Fitting an antibody to a helix and loop of SdhE

How can one binding surface accommodate exposed tyrosines, several positive charges and a stretch of bare backbone? That is the problem posed by this site on SdhE, an FAD assembly factor from Alphaproteobacteria. Aromatic rings need close packing, charged groups need partners or water, and backbone hydrogen bonds need precise geometry.

The target sequence is: MTSEKLSNRARRLIYQASYTGMKETDLLLGHFAKVHLPDLNDNELDDFEALLKVGDPIIYAWVMEKEPVPMHYNTRVFQLIKKFKKI

The starting antibody Fv is: VH: QVQLVESGGGVVQPGRSLRLSCAASGFTFSSYDMHWVRQAPGKGLEWVAVMARPHDIIDYVDSVKGRFTISRDNSKNTLYLQMNRLRAEDTAVYYCARFSKYDDDSSGYIYYQGLDVWGQGTTVTVSS VL: DIQMTQSPSSLSASVGDRVTITCRASQGIQNKLGWYQQKPGKAPKRLIYAISSLSSGVPSRFSGSGSGTEFTLTISSVQPEDFVTYYCLQYWALPFTFGGGTKVEIK

The predicted pose of the binder on its target:
């Protein structure tokens, strides 16, 4: 889905990802969401939403590979986030 | 003195339009998300719309989607709500509100603190 | 949408009583929970944000607690000016949603 028109759900998730509180996580997840969420299916949006509920410090530790990501959070969406984070 | 002042309310027939304004002062208006919240007579508070700074996000409660348009003019420090095709159930006091934040540079966090500043409201009555 | 179930819808108390108001969220909202006071004919006023942080100028008899999906506003010793209406607000996800309100009435 490459349309400029965001689904209501995608728009609300971009908001949520941008307002978690930790500046580095907000920037990463907010920009990721803007770029990728328009192209995700409902199951992948479910995975992104579940990830947001985990909390900033935990997500950050997984993405930066300071802690191993649990199997059920190691989704395609999570792998896309890691790839989106550039060193 | 952070202050919000709404205007533009009135009595209108169903199907008509109104434009509400919210004049802001005492803070850097362009840096804050702004919201509209309404309260029908004798009822509770209902969130209506947001103009969010990140990614220019605009959103509405489902009941007004397609009829209401939120906008802002940063040069005039003013938030707007264009309300078209008004219905009796849109009858309410309309408040504008600022979404609070505190940027703690030392921690790397921004603390979001809900709707901290509210205007005193403007009344919209939709009746035949 | 996240539903906020606020209880009770009304209660009666005497000056000096301890008053407890509860909000339950239909899903987790992190710490993004605020409490608001509204006097008749006036705009809401923020009392508490982030579950338990007291807004500037709010008397210390107000406190907030809770986690996950269950949240409580407590007034330790109700004063005459506190017999008004209270709302919780979740600001974790759009749409923001308020509880249905609790009217605190003098006994």
């Amino acid at each position: 889905m490459t349309s400029e028109k965001l689904s209501n759900r995608a728009r609300r998730l971009i908001y949520q990802a941008s307002y978690t509180g930790m500046k580095e996580t907000d920037l990463l997840l907010g920009h990721f969401a803007k770029v990728h969420l328009p192209d995700l299916n409902d199951n992948e949006l479910d995975d992104f939403e579940a990830l947001l509920k985990v909390g900033d410090p935990i997500i950050y530790a997984w993405v930066m590979e300071k802690e191993p990501v649990p199997m059920h959070y190691n989704t395609r969406v999570f792998q896309l986030i890691k790839k989106f984070k550039k060193i | 003195q952070v202050q919000l002042v709404e205007s533009g309310g009135g009595v209108v027939q169903p199907g008509r339009s109104l434009r509400l304004s919210c004049a802001a002062s005492g803070f850097t208006f362009s840096s804050y998300d702004m919201h509209w919240v309404r309260q029908a007579p004798g009822k509770g508070l209902e969130w209506v719309a947001v103009m969010a700074r990140p990614h220019d996000i605009i959103d509405y409660v489902d009941s007004v989607k397609g009829r209401f348009t939120i906008s802002r003019d940063n040069s005039k420090n003013t938030l707007y709500l264009q309300m078209n095709r008004l219905r009796a159930e849109d009858t309410a006091v309309y408040y504008c509100a600022r979404f609070s934040k505190y940027d703690d540079d030392s921690s790397g966090y921004i603390y979001y603190q809900g709707l901290d500043v509210w205007g005193q409201g403007t009344t919209v009555t939709v009746s035949s | 949408d996240i539903q906020m179930t606020q209880s009770p819808s009304s209660l009666s108390a005497s000056v000096g009583d301890r008053v407890t108001i509860t909000c339950r969220a239909s899903q987790g909202i992190q710490n993004k929970l605020g409490w608001y006071q509204q006097k008749p004919g006036k705009a809401p006023k923020r009392l508490i944000y982030a579950i338990s942080s007291l807004s500037s100028g709010v008397p210390s008899r107000f406190s907030g607690s809770g986690s996950g999906t269950e949240f409580t506003l407590t007034i330790s010793s109700v004063q005459p000016e506190d017999f008004v209406t209270y709302y919780c607000l979740q600001y974790w996800a759009l749409p923001f949603t308020f509880g249905g309100g609790t009217k605190v009435e003098i006994k």

Residues are numbered sequentially along each chain, not by an antibody convention. All structures and binding outcomes here are computed predictions, not laboratory measurements.

On the target, a helix presents Arg11, Arg12, Ile14 and Tyr15, then leads into a loop from Tyr19 to Met22, followed by Lys23. The antibody's CDR-H2 and CDR-L3 meet the helix, while CDR-H3 runs along the loop. Each round makes one or more swaps in the best design so far.

1. The heavy-chain I57M variant is predicted to bind about as well as the starting design. In CDR-H2, Ile57 packs against target Arg11, Ile14 and Tyr15. Methionine keeps Arg11 and Tyr15 but loses Ile14, and two neighbouring contacts also lapse. A flexible hydrophobic chain seems an adequate substitute, but it offers no advantage, so isoleucine stays.

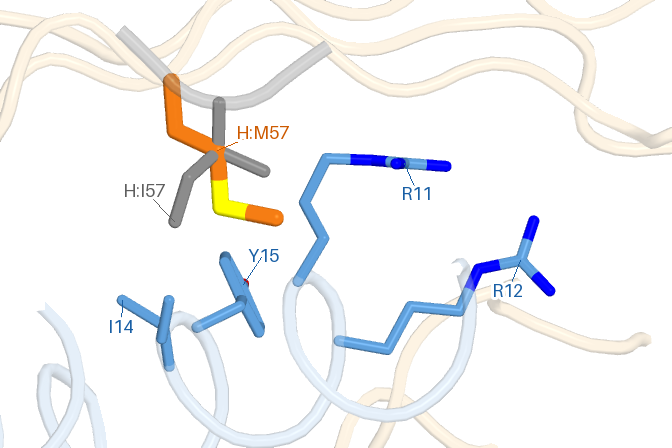
Heavy-chain I57M, with the old side chain in gray, the new one in orange, and target Arg11, Arg12, Ile14 and Tyr15 in blue. Only one of the repeated predictions is pictured each time, with dashes for its possible hydrogen bonds; the discussion ignores those that don't recur across predictions.

2. Heavy-chain Y112N is a swap to drop, with weaker binding predicted. The CDR-H3 tyrosine lies against target Tyr19 and Gly21, which the smaller asparagine only grazes. Heavy-chain Tyr102 finds new contacts, but both salt bridges and a backbone hydrogen bond to target Lys23 disappear. The ring may therefore position the rest of CDR-H3 as well as cover the target loop.

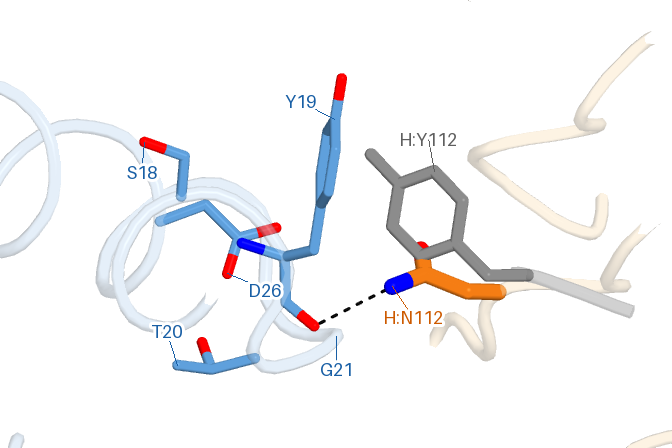
Heavy-chain Y112N beside target Ser18, Tyr19, Thr20, Gly21 and Asp26.

3. With heavy-chain P54V, the binder is predicted to outperform the best design so far. The CDR-H2 proline packs against target Tyr19 alone. Valine adds packing on target Ser18 and a backbone hydrogen bond to Tyr19, while light-chain Trp92 reaches target Lys53. Replacing proline frees a backbone NH and relaxes the loop's geometry, which plausibly improves the fit. Valine is carried forward.

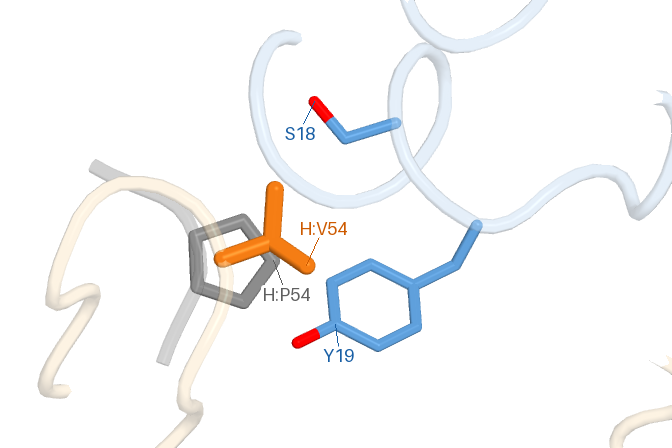
Heavy-chain P54V with target Ser18 and Tyr19.

4. The predicted affinity with heavy-chain H55G+F99Y+G108Y and light-chain A93P trails that of the best design so far. In CDR-H2, His55 touches target Ile14, His31 and Lys34 and hydrogen-bonds to Ser18, whereas glycine makes no lasting contact. Heavy-chain Val54 also loses target Tyr19. The swaps at heavy-chain 99 and 108 preserve their contacts, and light-chain Pro93 gains packing on target Gln16. Removing the histidine side chain is the likeliest cost, though it is not tested alone. The set is dropped.

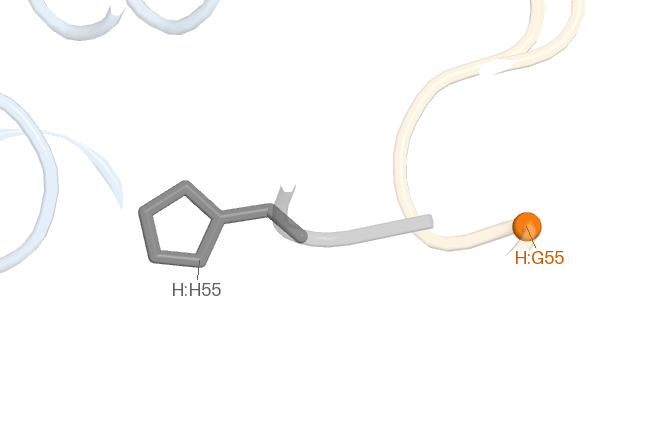
Heavy-chain H55G, with the old binder laid onto the new pose and no target residue near enough to draw.

5. Modelling heavy-chain I110V+Y112T with light-chain P95F+F96A suggests severely impaired binding. The original CDR-H3 residues contact target Tyr19, Gly21 and Lys23, and the CDR-L3 pair packs against Arg12 and Tyr15. The variant has no reliable placement, so its contacts cannot be read. Losing aromatic rings at both the helix and the loop may be too much. None of the swaps is kept.

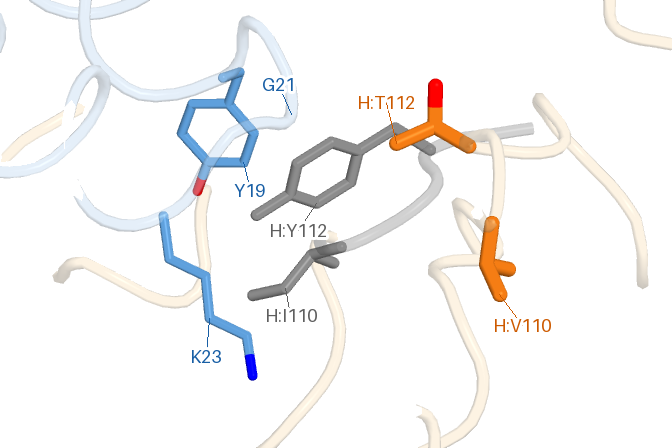
Heavy-chain I110V+Y112T laid onto the earlier design's pose, near target Tyr19, Gly21 and Lys23.

6. If heavy-chain V54E+I58M+D104L is made, the binder is expected to bind far worse. No convincing complex emerges. Ile58 and Asp104 only brush the target, while Val54 fits against target Ser18 and Tyr19. Putting a carboxylate into that close contact could be costly, although the other swaps might disturb their own loops. The set is discarded.

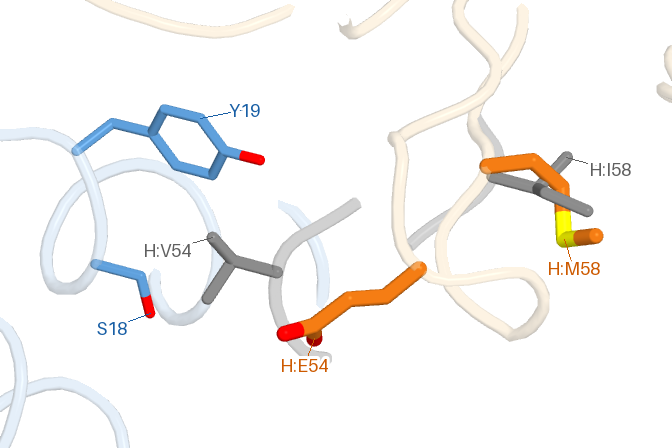
Heavy-chain V54E+I58M laid onto the earlier design's pose, with target Ser18 and Tyr19.

7. The heavy-chain D33E variant is a weaker predicted binder than the best design so far. Asp33 in CDR-H1 packs against and hydrogen-bonds to target Tyr19. Glutamate, one carbon longer, does both with Tyr15 as well, but heavy-chain Val54 loses its backbone bond to Tyr19. The contacts do not clearly explain the decline, and the longer chain may fit poorly among its present neighbours. Aspartate stays.

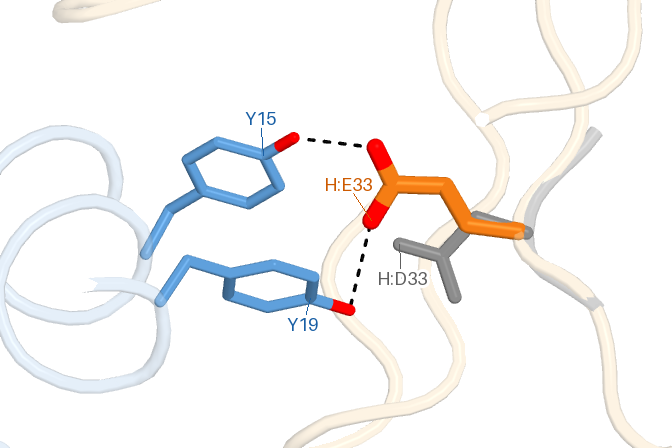
Heavy-chain D33E with target Tyr15 and Tyr19.

8. Heavy-chain D33Y+H55R with light-chain W92Y+L94Q is a set to drop, as predicted binding falls sharply. All four original residues make substantial contacts, and the variant finds no dependable pose. Arginine would bring positive charge near target Lys34, tyrosine at heavy-chain 33 could crowd target Tyr19, and glutamine would make a hydrophobic contact with target Tyr15 polar. These possibilities cannot be separated.

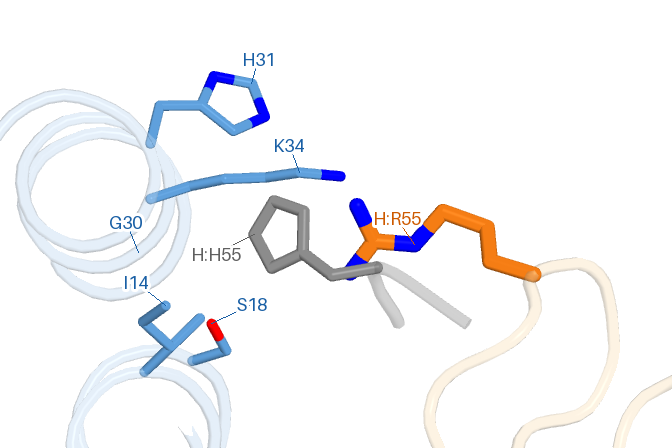
Heavy-chain H55R laid onto the earlier design's pose, among target Ile14, Ser18, Gly30, His31 and Lys34.

9. Given heavy-chain A52K+F99V and light-chain W92L, the binder is predicted to underperform the best design so far by a wide margin. Its position on the target becomes uncertain. A long, charged lysine replaces the alanine against target Tyr15, while smaller side chains replace the rings that meet target Tyr19 and the Gln16, Leu52 and Lys53 patch. Crowding and lost packing may both contribute. Nothing is carried forward.

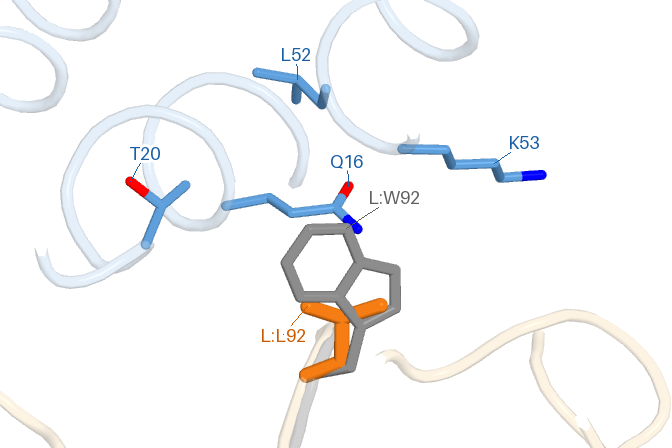
Light-chain W92L laid onto the earlier design's pose, with target Gln16, Thr20, Leu52 and Lys53.

10. The computed affinity with heavy-chain I57F+Y109W+Y112M falls far below that of the best design so far. The original residues cover the target helix, Gly21 and Met22, and Tyr19, respectively. Without a trustworthy pose, no swap can be singled out, but round 2 makes the loss of the Tyr112 ring a reasonable suspect. The set is dropped.

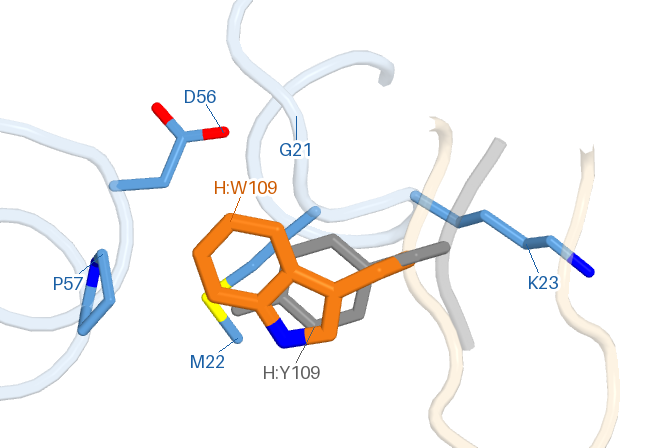
Heavy-chain Y109W near target Gly21, Met22, Lys23, Asp56 and Pro57.

11. Heavy-chain I58M+G108A+Y112L with light-chain L94V appears in the model to weaken binding greatly. The variant cannot be placed with confidence. It again removes the CDR-H3 ring from target Tyr19, and it shortens the CDR-L3 leucine that spans target Arg12 and Tyr15. Hydrophobic character may be insufficient without the matching shape and reach. These swaps are left behind.

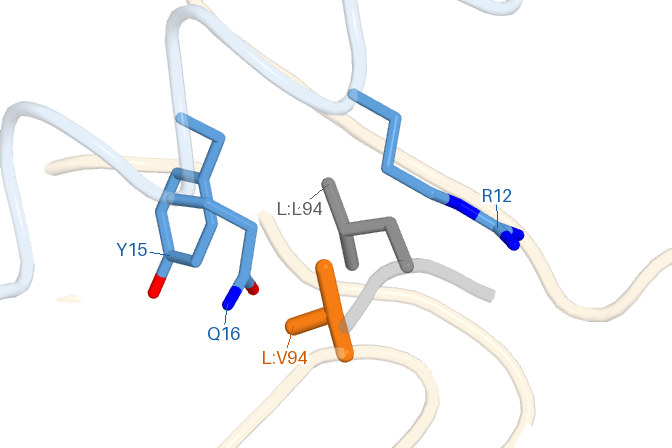
Light-chain L94V with target Arg12, Tyr15 and Gln16.

12. If heavy-chain F99I is made, the binder is expected to bind worse. The CDR-H3 phenylalanine packs against target Tyr19, but isoleucine holds no steady contact. A few contacts form elsewhere, while light-chain Trp92 shifts from target Leu52 and Lys53 to Thr20. A short, branched chain apparently cannot reach where the flat ring does, so phenylalanine stays.

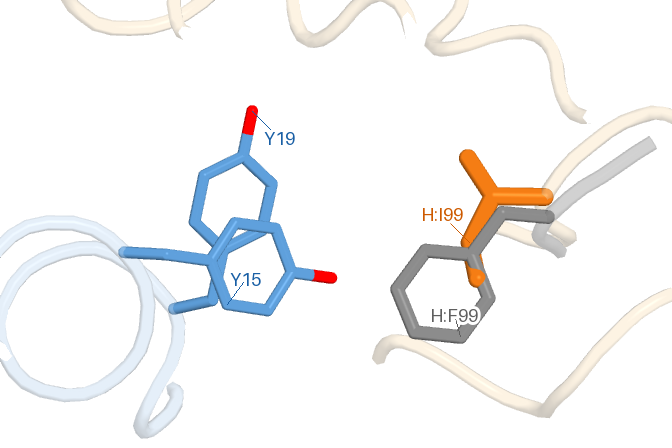
Heavy-chain F99I with target Tyr15 and Tyr19.

13. The variant with heavy-chain I58L+Y109F and light-chain K32L+L94I is a much weaker predicted binder than the best design so far. It yields no credible pose, and the earlier contacts do not say why. Three swaps are conservative, including those against target Gly21 and Met22 and against Arg12 and Tyr15. The remaining one, K32L, removes a CDR-L1 charge at the margin of the target loop. All four are discarded.

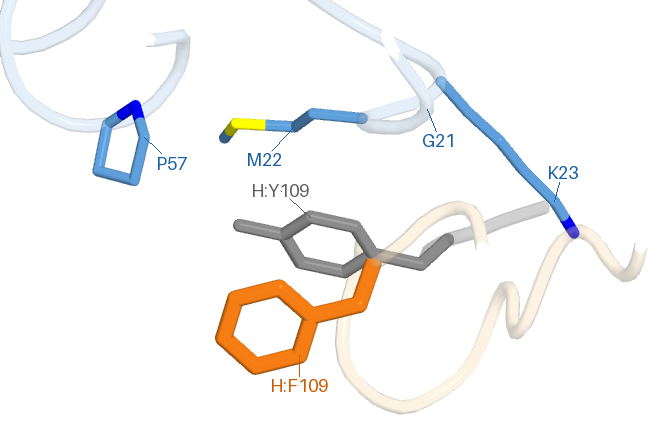
Heavy-chain Y109F laid onto the earlier design's pose, near target Gly21, Met22, Lys23 and Pro57.

14. Heavy-chain A52Y is a swap to drop, with a large predicted loss of binding. Both alanine and tyrosine pack against target Tyr15, but the surroundings rearrange. Heavy-chain Val54 loses target Tyr19, which heavy-chain Arg53 now engages, and heavy-chain His55 loses target Ile14. The ring seems to push CDR-H2 out of position, suggesting room for only a small residue, as would also fit round 9.

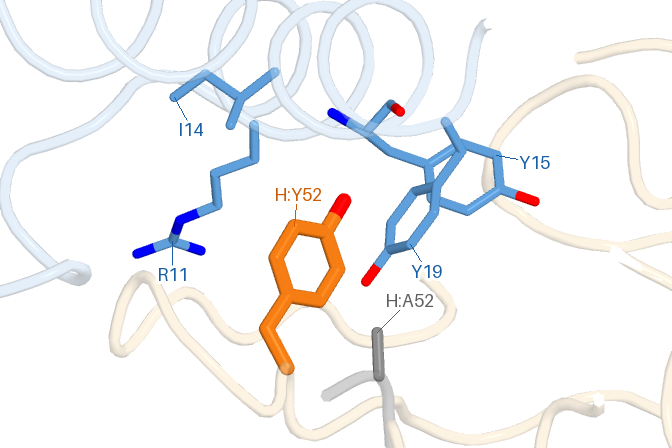
Heavy-chain A52Y among target Arg11, Ile14, Tyr15 and Tyr19.

15. With heavy-chain F99W, the binder is predicted to underperform the best design so far. Although larger, tryptophan only skims target Tyr15 and Tyr19, giving up phenylalanine's packing on Tyr19. Together with round 12, this suggests a space shaped for a single six-membered ring. The swap is not kept.

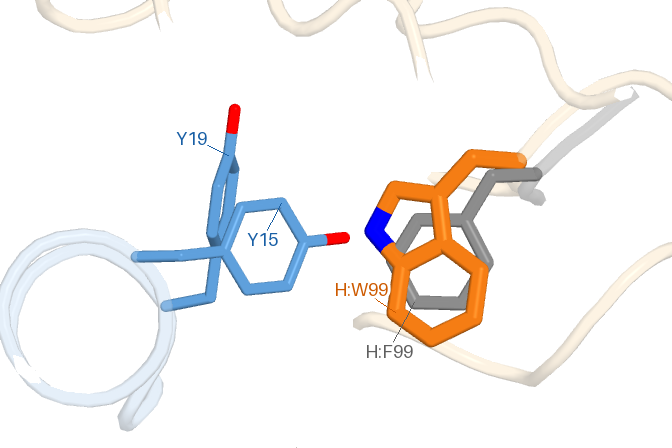
Heavy-chain F99W beside target Tyr15 and Tyr19.

16. The predicted affinity with heavy-chain R53T+H55F+G108T+Y109W exceeds that of the best design so far. Phe55 gives up histidine's hydrogen bond to target Ser18 but adds Gly30 to its packing on Ile14, His31 and Lys34. Trp109 extends from target Gly21 and Met22 to Pro57. Thr108 keeps the backbone bond to target Lys23, which gains two more bonds from CDR-H3 and loses one salt bridge. Thr53 loses a backbone bond to target Tyr19. Broader aromatic packing is a plausible benefit, but no swap is isolated, and Y109W also appears in round 10. All four are carried forward.

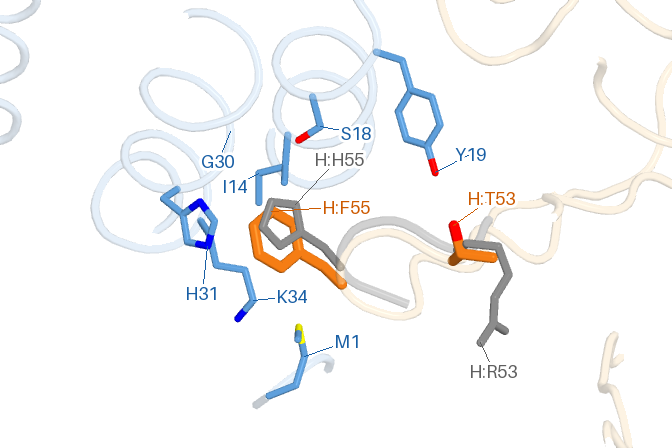
Heavy-chain H55F+R53T with target Ile14, Ser18, Tyr19, Gly30, His31 and Lys34.

17. Modelling heavy-chain D33E+F99Y with light-chain F96Y points to enhanced binding. Glu33 hydrogen-bonds to both target Tyr15 and Tyr19, and light-chain Tyr96 adds a hydrogen bond to its packing on Tyr15. Heavy-chain Tyr99 packs against Tyr19, which phenylalanine only grazes after round 16. Heavy-chain Tyr112 gains bonds to the target's Ser18 backbone and Asp26, although Val54 loses its bond to Tyr19. Since D33E alone lowers predicted binding in round 7, its value probably depends on the new tyrosines or the round 16 swaps. All three are kept.

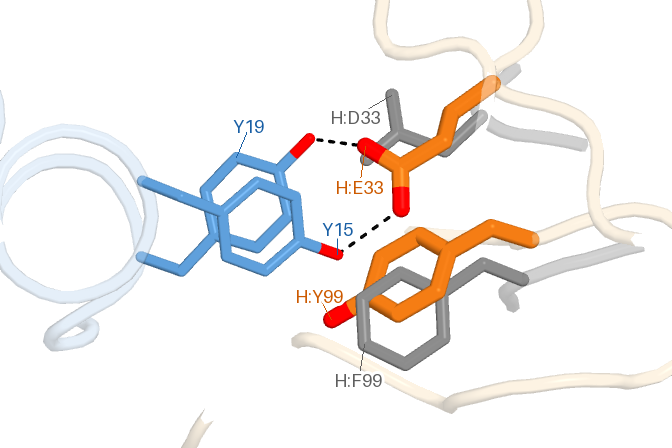
Heavy-chain D33E+F99Y with target Tyr15 and Tyr19.

18. If heavy-chain I58D+D104T+T108Y is made, the binder is expected to bind worse. Asp58 turns a glancing contact with target Arg11 into a salt bridge, and both CDR-H3 positions keep their backbone bonds to target Lys23. These contacts do not explain the loss. An exposed salt bridge may repay little of the cost of shedding water, and removing Asp104 takes negative charge away from the lysine's vicinity. The set is dropped.

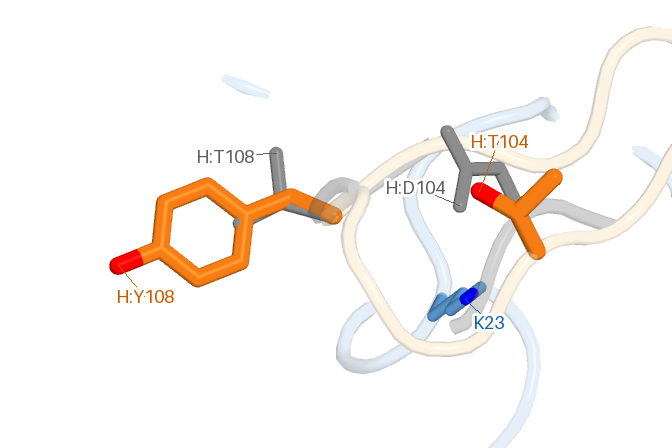
Heavy-chain T108Y+D104T near target Lys23.

The best design overall comes from round 17. It carries heavy-chain D33E+R53T+P54V+H55F+F99Y+G108T+Y109W and light-chain F96Y, and it is predicted to bind far better than the starting antibody, with a confidently modelled interface.

Its sequence is: VH: QVQLVESGGGVVQPGRSLRLSCAASGFTFSSYEMHWVRQAPGKGLEWVAVMATVFDIIDYVDSVKGRFTISRDNSKNTLYLQMNRLRAEDTAVYYCARYSKYDDDSSTWIYYQGLDVWGQGTTVTVSS VL: DIQMTQSPSSLSASVGDRVTITCRASQGIQNKLGWYQQKPGKAPKRLIYAISSLSSGVPSRFSGSGSGTEFTLTISSVQPEDFVTYYCLQYWALPYTFGGGTKVEIK

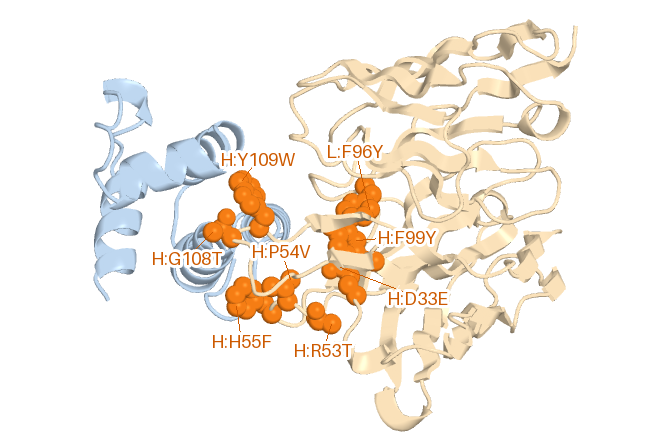
The final complex, with the target in pale blue, the binder in pale orange and the side chains that differ from the start as orange spheres.

The predictions favor a binder that surrounds target Tyr15 and Tyr19 with close packing and hydrogen bonds. Heavy-chain Glu33 and Tyr99 and light-chain Tyr96 provide these as a group, helped by a small residue at heavy-chain 52 and valine at 54. Tyrosine is favored at heavy-chain 112, since every variant replacing it has weaker predicted binding.

Around that centre, the favored design places broad rings at heavy-chain 55, against target Ile14 and the Gly30 to Lys34 patch, and at heavy-chain 109, over target Gly21, Met22 and Pro57. It retains hydrophobic side chains at heavy-chain 57 and light-chain 92 and 94. Target Arg12 pairs with heavy-chain Asp59 and Asp62, while target Lys23 meets heavy-chain Asp103 and the CDR-H3 backbone.

The predictions argue against bulk at heavy-chain 52, a branched chain or double ring at 99, and probably an empty space at 55. They also caution against judging a swap by one new hydrogen bond or salt bridge, because its worth appears to depend on the fit of its neighbours.